Researcher: How does a small helical binder cover a site where greasy side chains sit among charged lysines and backbone groups that need hydrogen bond partners? The target is the crossover junction endodeoxyribonuclease RuvC from Thermosipho melanesiensis.

Its sequence is: MKIIGIDPGYGILGYGVLEKSGNKISHITHGVITTDKELSMYKRLQVIYEEFLRLLKEYSPDACAIESLFFYKNVKTAIRVGEARGVILLATSQMDLPLYEFTPYQVKNNITGYGHSDKKQVQKMVKMLLNLDKIPRPDDAADALAVAWCLAVETRF

The starting 91-residue minibinder is: SNLSVEELRDLLYQAQADLYDYRHARGRDNYGVVEVLQLLNKATHSDDAAERQRALAQARRRFEQVPGLTEEDRARLQGIIEIAAQIIEQQ

The two are predicted to dock like this:
Amino acid sequence: MKIIGIDPGYGILGYGVLEKSGNKISHITHGVITTDKELSMYKRLQVIYEEFLRLLKEYSPDACAIESLFFYKNVKTAIRVGEARGVILLATSQMDLPLYEFTPYQVKNNITGYGHSDKKQVQKMVKMLLNLDKIPRPDDAADALAVAWCLAVETRF
Amino acid sequence: SNLSVEELRDLLYQAQADLYDYRHARGRDNYGVVEVLQLLNKATHSDDAAERQRALAQARRRFEQVPGLTEEDRARLQGIIEIAAQIIEQQ
Repeated sequence: MKIIGIDPGYGILGYGVLEKSGNKISHITHGVITTDKELSMYKRLQVIYEEFLRLLKEYSPDACAIESLFFYKNVKTAIRVGEARGVILLATSQMDLPLYEFTPYQVKNNITGYGHSDKKQVQKMVKMLLNLDKIPRPDDAADALAVAWCLAVETRF
Repeated sequence: SNLSVEELRDLLYQAQADLYDYRHARGRDNYGVVEVLQLLNKATHSDDAAERQRALAQARRRFEQVPGLTEEDRARLQGIIEIAAQIIEQQ
């Protein structure tokens, strides 16, 4: 079973692809989708949509995991993340791809065992859990792998 | 030992990674080991003394339930638990 995890963002959207076989969870790939801030809002969302569809076609995942909106102090940030999430939700629906949501607390807790862990702790554990040589970069990609991990450990495959 | 909490946390991480990699290289299932390690992470990072002790106790109980541990695996995981206990004692 193949899982794509998404760390939604407007300028940088993280993705990570894992494969689960029994209790073994293996890394396939990770990266980011970036958009040029000089583009209009609609053009940036189009880039996210088209690049995400390309990832779905390339890796053919069986399920998608995405970080849910929980709380943002900055309203503009919350709106931008919500717009990027909406694009991802639409694409998964069009592709009949099951989608599962995880809160930031759930992601941190599932990775480290401690729901208030910091980003560095999450990233070190992602490296260990996936048997990687280096901490995944950029940070958004590491976060997306963490989201994919949550679905991989919570599913019976 | 004269190790600081920070030095002990570095040792804890390295010991966890070494055990995880050792078992992975031998095709062994790390599912139960991961649960123990995550309980130890909770125990060593909680701000609440009672929660630290509860999480450590939970880690010890889970350790006794993990299937498929060799004698070497048990020794390594017991050593990891002892490092975590030292961190808690210094807090």

Modeller: It uses two helices. On helix 1, binder Y13, A17, Y20 and H24 meet the target between K124 and N131. On helix 2, binder Y31 lies by target N23 and V34 by target L129, while Q38, N41 and H45 form hydrogen bonds along target N110 to Y114. All structures and binding effects here are computed predictions, not measurements. Each step is compared with the parent sequence, the best design up to that point.

Researcher: What does S46A do, in a binder loop?

Modeller: It is predicted to leave binding about the same. Serine only grazes target Y114, and alanine has no lasting contact, so the hydroxyl seems to contribute little. The parent sequence keeps S46.

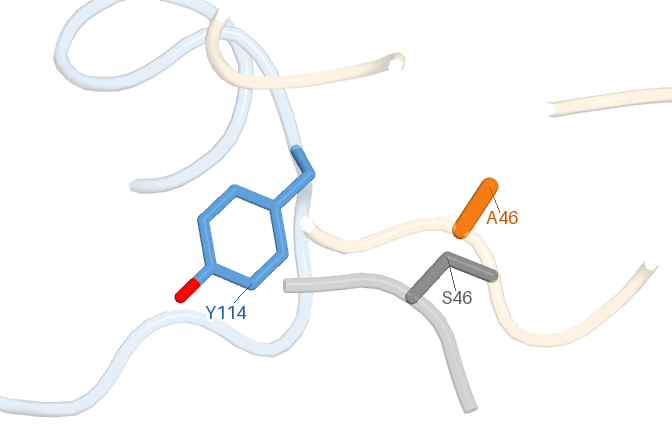
S46A beside target Y114, with the old side chain in gray, the new one in orange and the target in blue. These views use one predicted model apiece and draw its polar contacts as dashes; some don't hold up in repeat predictions, and the text doesn't count them.

Researcher: And E35K, on helix 2?

Modeller: This mutation is predicted to strengthen binding greatly, and it enters the parent sequence. Neither residue contacts the target steadily. Elsewhere, binder Y13 trades packing against target K124 for Q121, and binder Y20 moves from target L129 to K127. Reversing the charge may alter longer-range electrostatics, but no direct contact explains the gain.

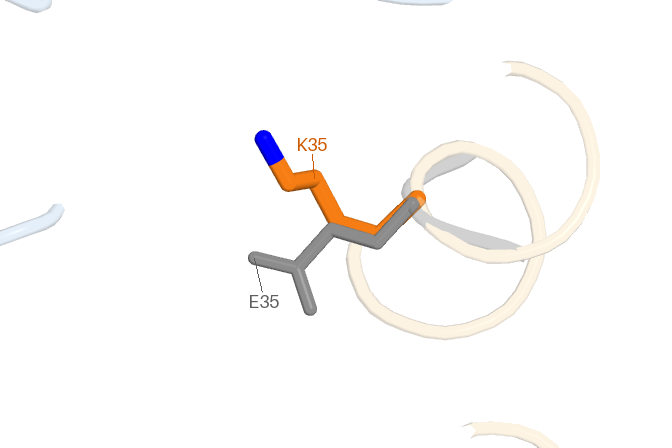
E35K, with the old binder laid onto the new pose and no target residue near enough to draw.

Researcher: What about Y31N, on the same helix?

Modeller: It is computed to be roughly neutral. Tyrosine brushes target N23, while asparagine finds no regular partner, which suggests that the ring is peripheral. Y31 stays.

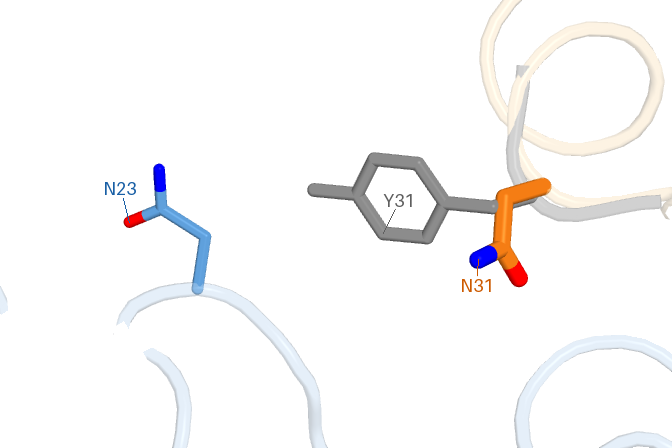
Y31N with target N23.

Researcher: How does H45V fare, farther along helix 2?

Modeller: It is computed to be strongly unfavorable and is dropped. Histidine rests against target Y114 and hydrogen bonds to it, whereas valine only skims N109, G113 and Y114. The pose shifts, and binder Y20 loses target K127. A short nonpolar branch probably cannot replace a polar ring as an anchor.

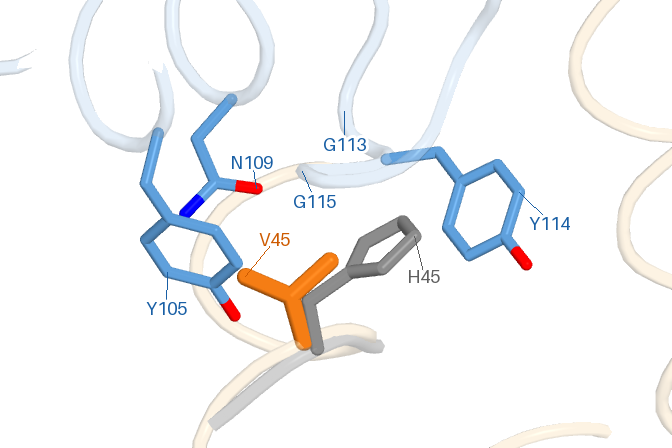
H45V with target Y105, N109, G113, Y114 and G115, the old binder laid onto the new pose.

Researcher: On helix 1, what happens with Y13N?

Modeller: Binding is predicted to weaken, so the parent sequence is unchanged. Tyrosine lies against target Q121, but asparagine, plausibly too short, makes no steady contact. Binder N41 also loses its packing with target Y114, and H45 its hydrogen bond there.

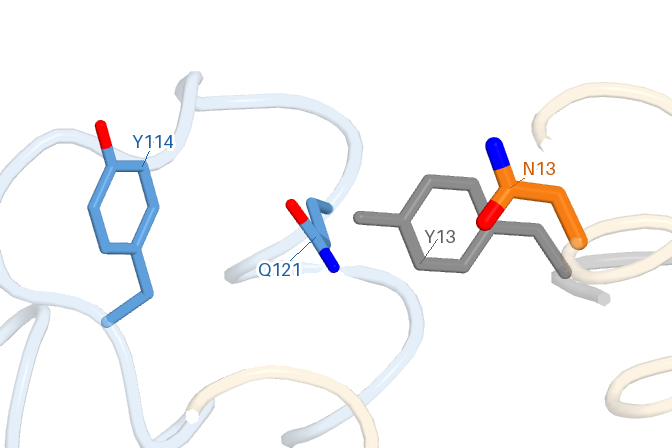
Y13N with target Y114 and Q121.

Researcher: And Y20L, also on helix 1?

Modeller: This step is predicted to weaken binding sharply. Tyrosine lies against target K127 and M128 and hydrogen bonds to the backbone of K127 and L132. Leucine retains only the M128 contact, and binder H24, V34 and N41 lose some packing too. The position seems to need both a broad ring and a polar tip, and Y20 is kept.

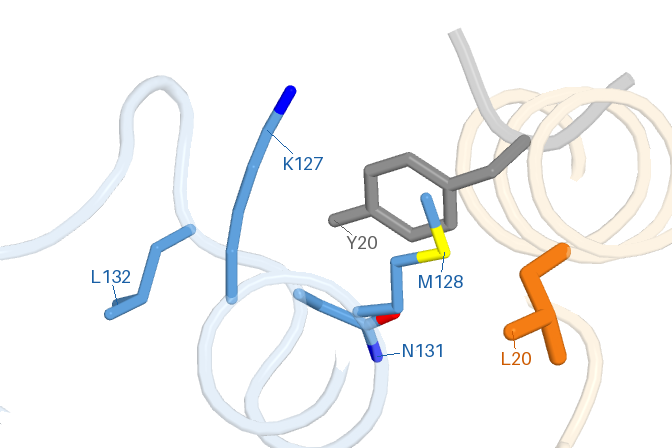
Y20L with target K127, M128, N131 and L132.

Researcher: What does H24S do, a turn farther on?

Modeller: Predicted binding hardly changes, and H24 stays. Histidine touches target N131, L132 and D133, with hydrogen bonds to N131 and D133. Serine keeps only a bond to N131. The pose shifts, bringing binder Y13 against target K124 and A17 against target M128, which may offset the losses.

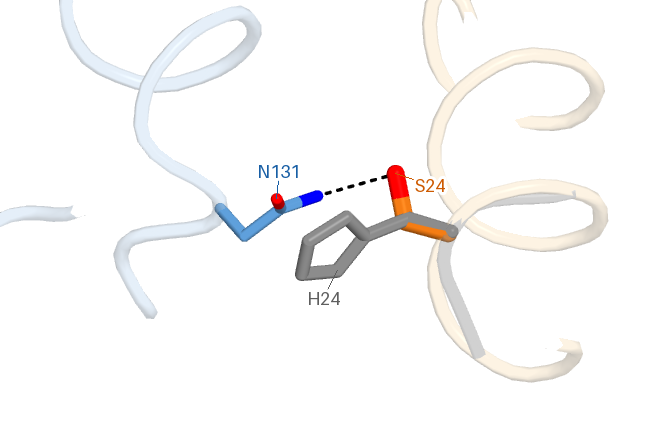
H24S with target N131.

Researcher: How about Q38Y, on helix 2?

Modeller: It is computed to be highly unfavorable and is set aside. Glutamine hydrogen bonds to the backbone of target N110 and I111 and touches M125. The tyrosine variant cannot be placed reliably, so its contacts are unknown. A rigid ring may not fit where the slender amide does.

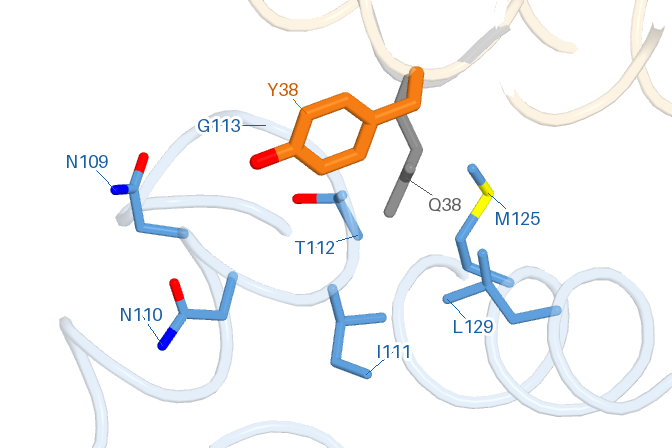
Q38Y with target N109 to G113, M125 and L129.

Researcher: Back on helix 1, what about Y13E?

Modeller: That mutation is predicted to strengthen binding, and it joins E35K in the parent sequence. Tyrosine's contact with target Q121 gives way to a salt bridge with K124. Since neutral asparagine is computed to be unfavorable here, the benefit probably comes from glutamate's charge and reach, beyond simply removing the ring.

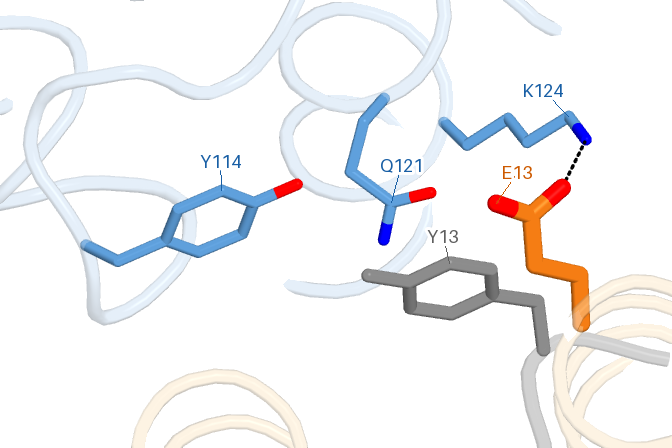
Y13E with target Y114, Q121 and K124.

Researcher: What comes of H45I, on helix 2?

Modeller: A large weakening of binding is predicted, so H45 remains. Isoleucine's side chain cannot make histidine's hydrogen bond to target Y114, and the variant's placement is uncertain. Together with valine, it suggests that branched hydrocarbons suit this spot poorly.

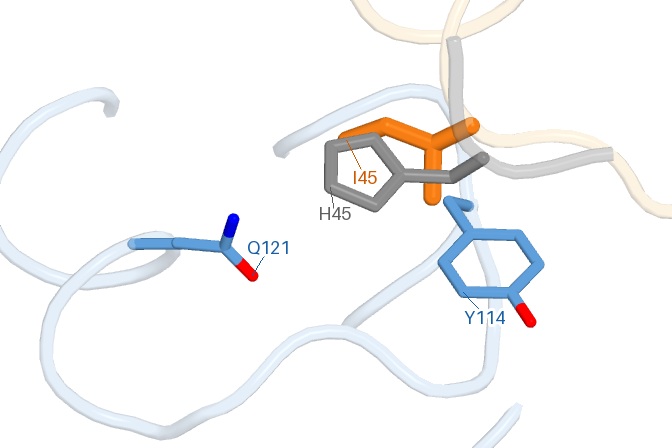
H45I with target Y114 and Q121.

Researcher: And H24N, on helix 1?

Modeller: It is computed to be very unfavorable and is not kept. Asparagine only grazes target N131, L132 and D133, without histidine's hydrogen bonds. Binder N30 gains a bond to target N131, but binder Q38 and N41 lose packing. Smaller size cannot be the whole reason, because serine is tolerated, albeit in a different parent sequence. Keeping position 24 bonded to N131 may be the difference.

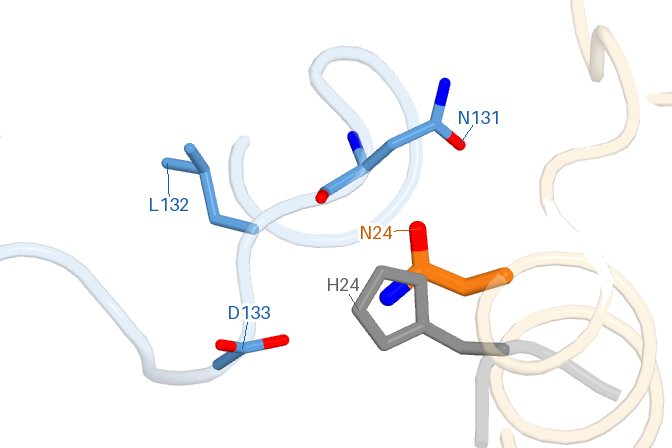
H24N with target N131, L132 and D133.

Researcher: What is the effect of N41D, on helix 2?

Modeller: This step is predicted to weaken binding greatly, and N41 stays. Asparagine hydrogen bonds to the backbone of target T112 and leans on Y114, while the aspartate variant has no dependable pose. Aspartate is similar in shape but charged and lacks the amide's hydrogen bond donor, which would matter if the partner is a backbone carbonyl.

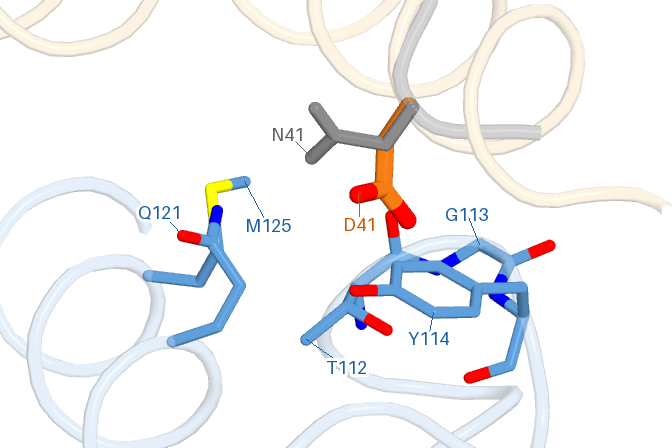
N41D laid onto the earlier design's pose, with target T112, G113, Y114, Q121 and M125.

Researcher: And Q38M, a turn back?

Modeller: It is computed to be strongly unfavorable, leaving Q38 in place. No trustworthy arrangement emerges for this variant. Methionine is flexible and near glutamine in size, yet cannot reproduce its bonds to the backbone of target N110 and I111. The missing amide could explain both this result and tyrosine's.

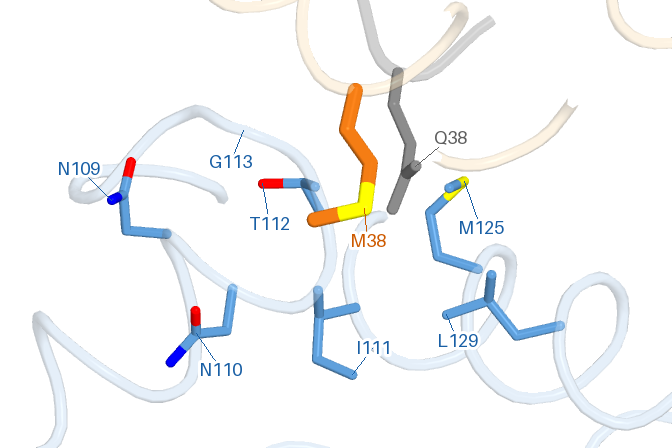
Q38M with target N109 to G113, M125 and L129.

Researcher: How does V34L fare, on the same helix?

Modeller: Binding is predicted to weaken substantially, so valine is retained. It nestles against target M128 and L129, whereas the leucine variant cannot be positioned with confidence. Both side chains are hydrophobic, so size or branching is the likely problem.

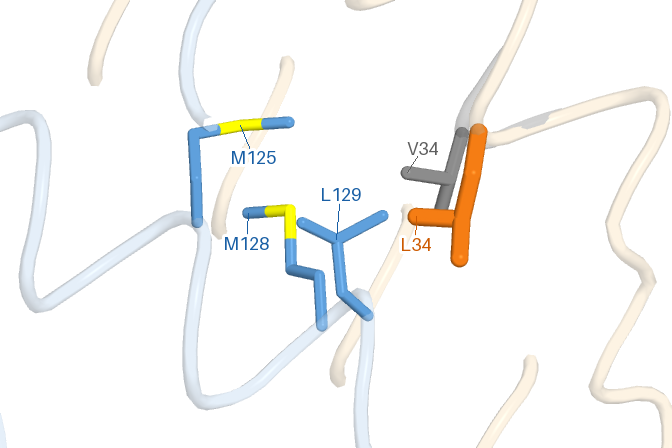
V34L laid onto the earlier design's pose, with target M125, M128 and L129.

Researcher: What about L37F, also on helix 2?

Modeller: It is computed to be favorable and is carried into the parent sequence. Leucine scarcely reaches target M128, while phenylalanine settles against it. Aromatic rings pair well with methionine's polarizable sulfur, and this one probably fills space that leucine leaves open.

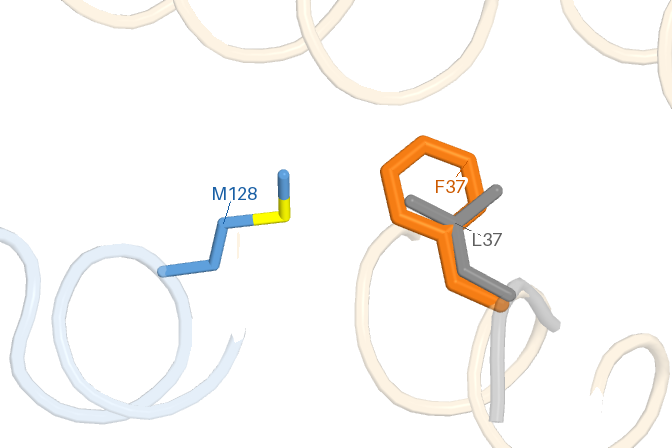
L37F with target M128.

Researcher: And V34W, a turn away?

Modeller: That is predicted to weaken binding severely and is not adopted. Valine touches target M128 and L129. Tryptophan reaches N110, L129, W149 and V153 and hydrogen bonds to the I111 backbone. However, the pose shifts, and binder Y20 loses its bonds to the backbone of target K127 and L132. The bulky ring appears to gain its contacts at the expense of helix 1.

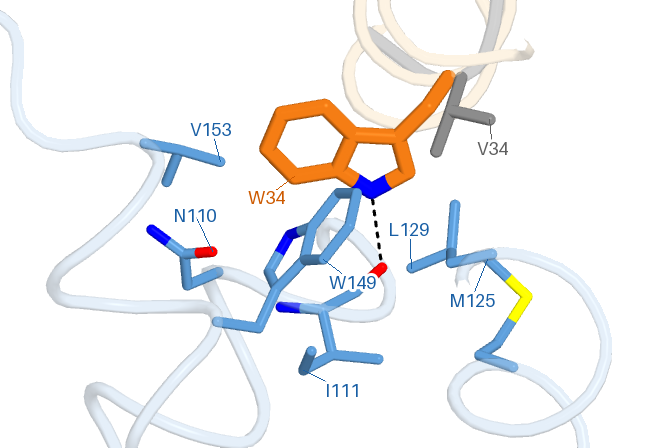
V34W with target N110, I111, M125, L129, W149 and V153, the old binder laid onto the new pose.

Researcher: Which design comes out best overall?

Modeller: Y13E/E35K/L37F, which is predicted to strengthen binding greatly over the start and has a confidently modelled interface.

Its sequence is: SNLSVEELRDLLEQAQADLYDYRHARGRDNYGVVKVFQLLNKATHSDDAAERQRALAQARRRFEQVPGLTEEDRARLQGIIEIAAQIIEQQ

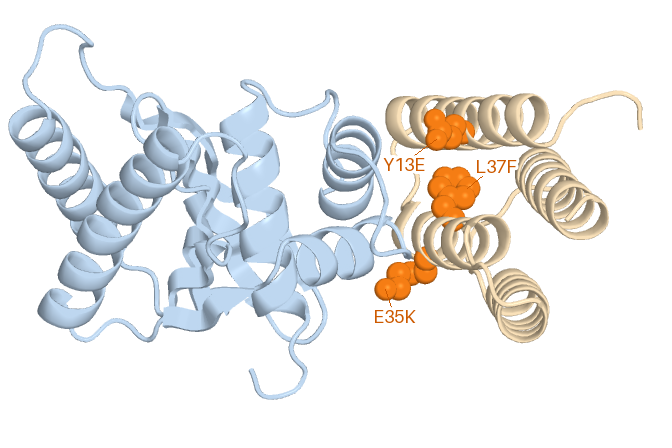
The final complex, with the target in pale blue, the binder in pale orange and the Y13E/E35K/L37F side chains as orange spheres.

Researcher: So what does this target want from a binder?

Modeller: The predictions favor a fitted hydrophobic center flanked by specific polar contacts. At the center, compact binder V34 meets target M128 and L129, and aromatic F37 adds to the cover of M128. On one side, the amides of binder Q38 and N41 bond to the target backbone from N110 to T112, and the polar ring of H45 engages target Y114. On the other, binder Y20 combines packing with backbone hydrogen bonds, and position 24 bonds to target N131, through histidine or apparently serine.

They also favor glutamate at binder 13, opposite target K124, and lysine over glutamate at binder 35, for reasons the contacts leave open. Binder D21 forms a salt bridge with target K127, though no step tests it. The predictions argue against enlarging position 34, replacing the amides at 38 and 41, putting aliphatic side chains at 20 or 45, and using asparagine at 13 or 24.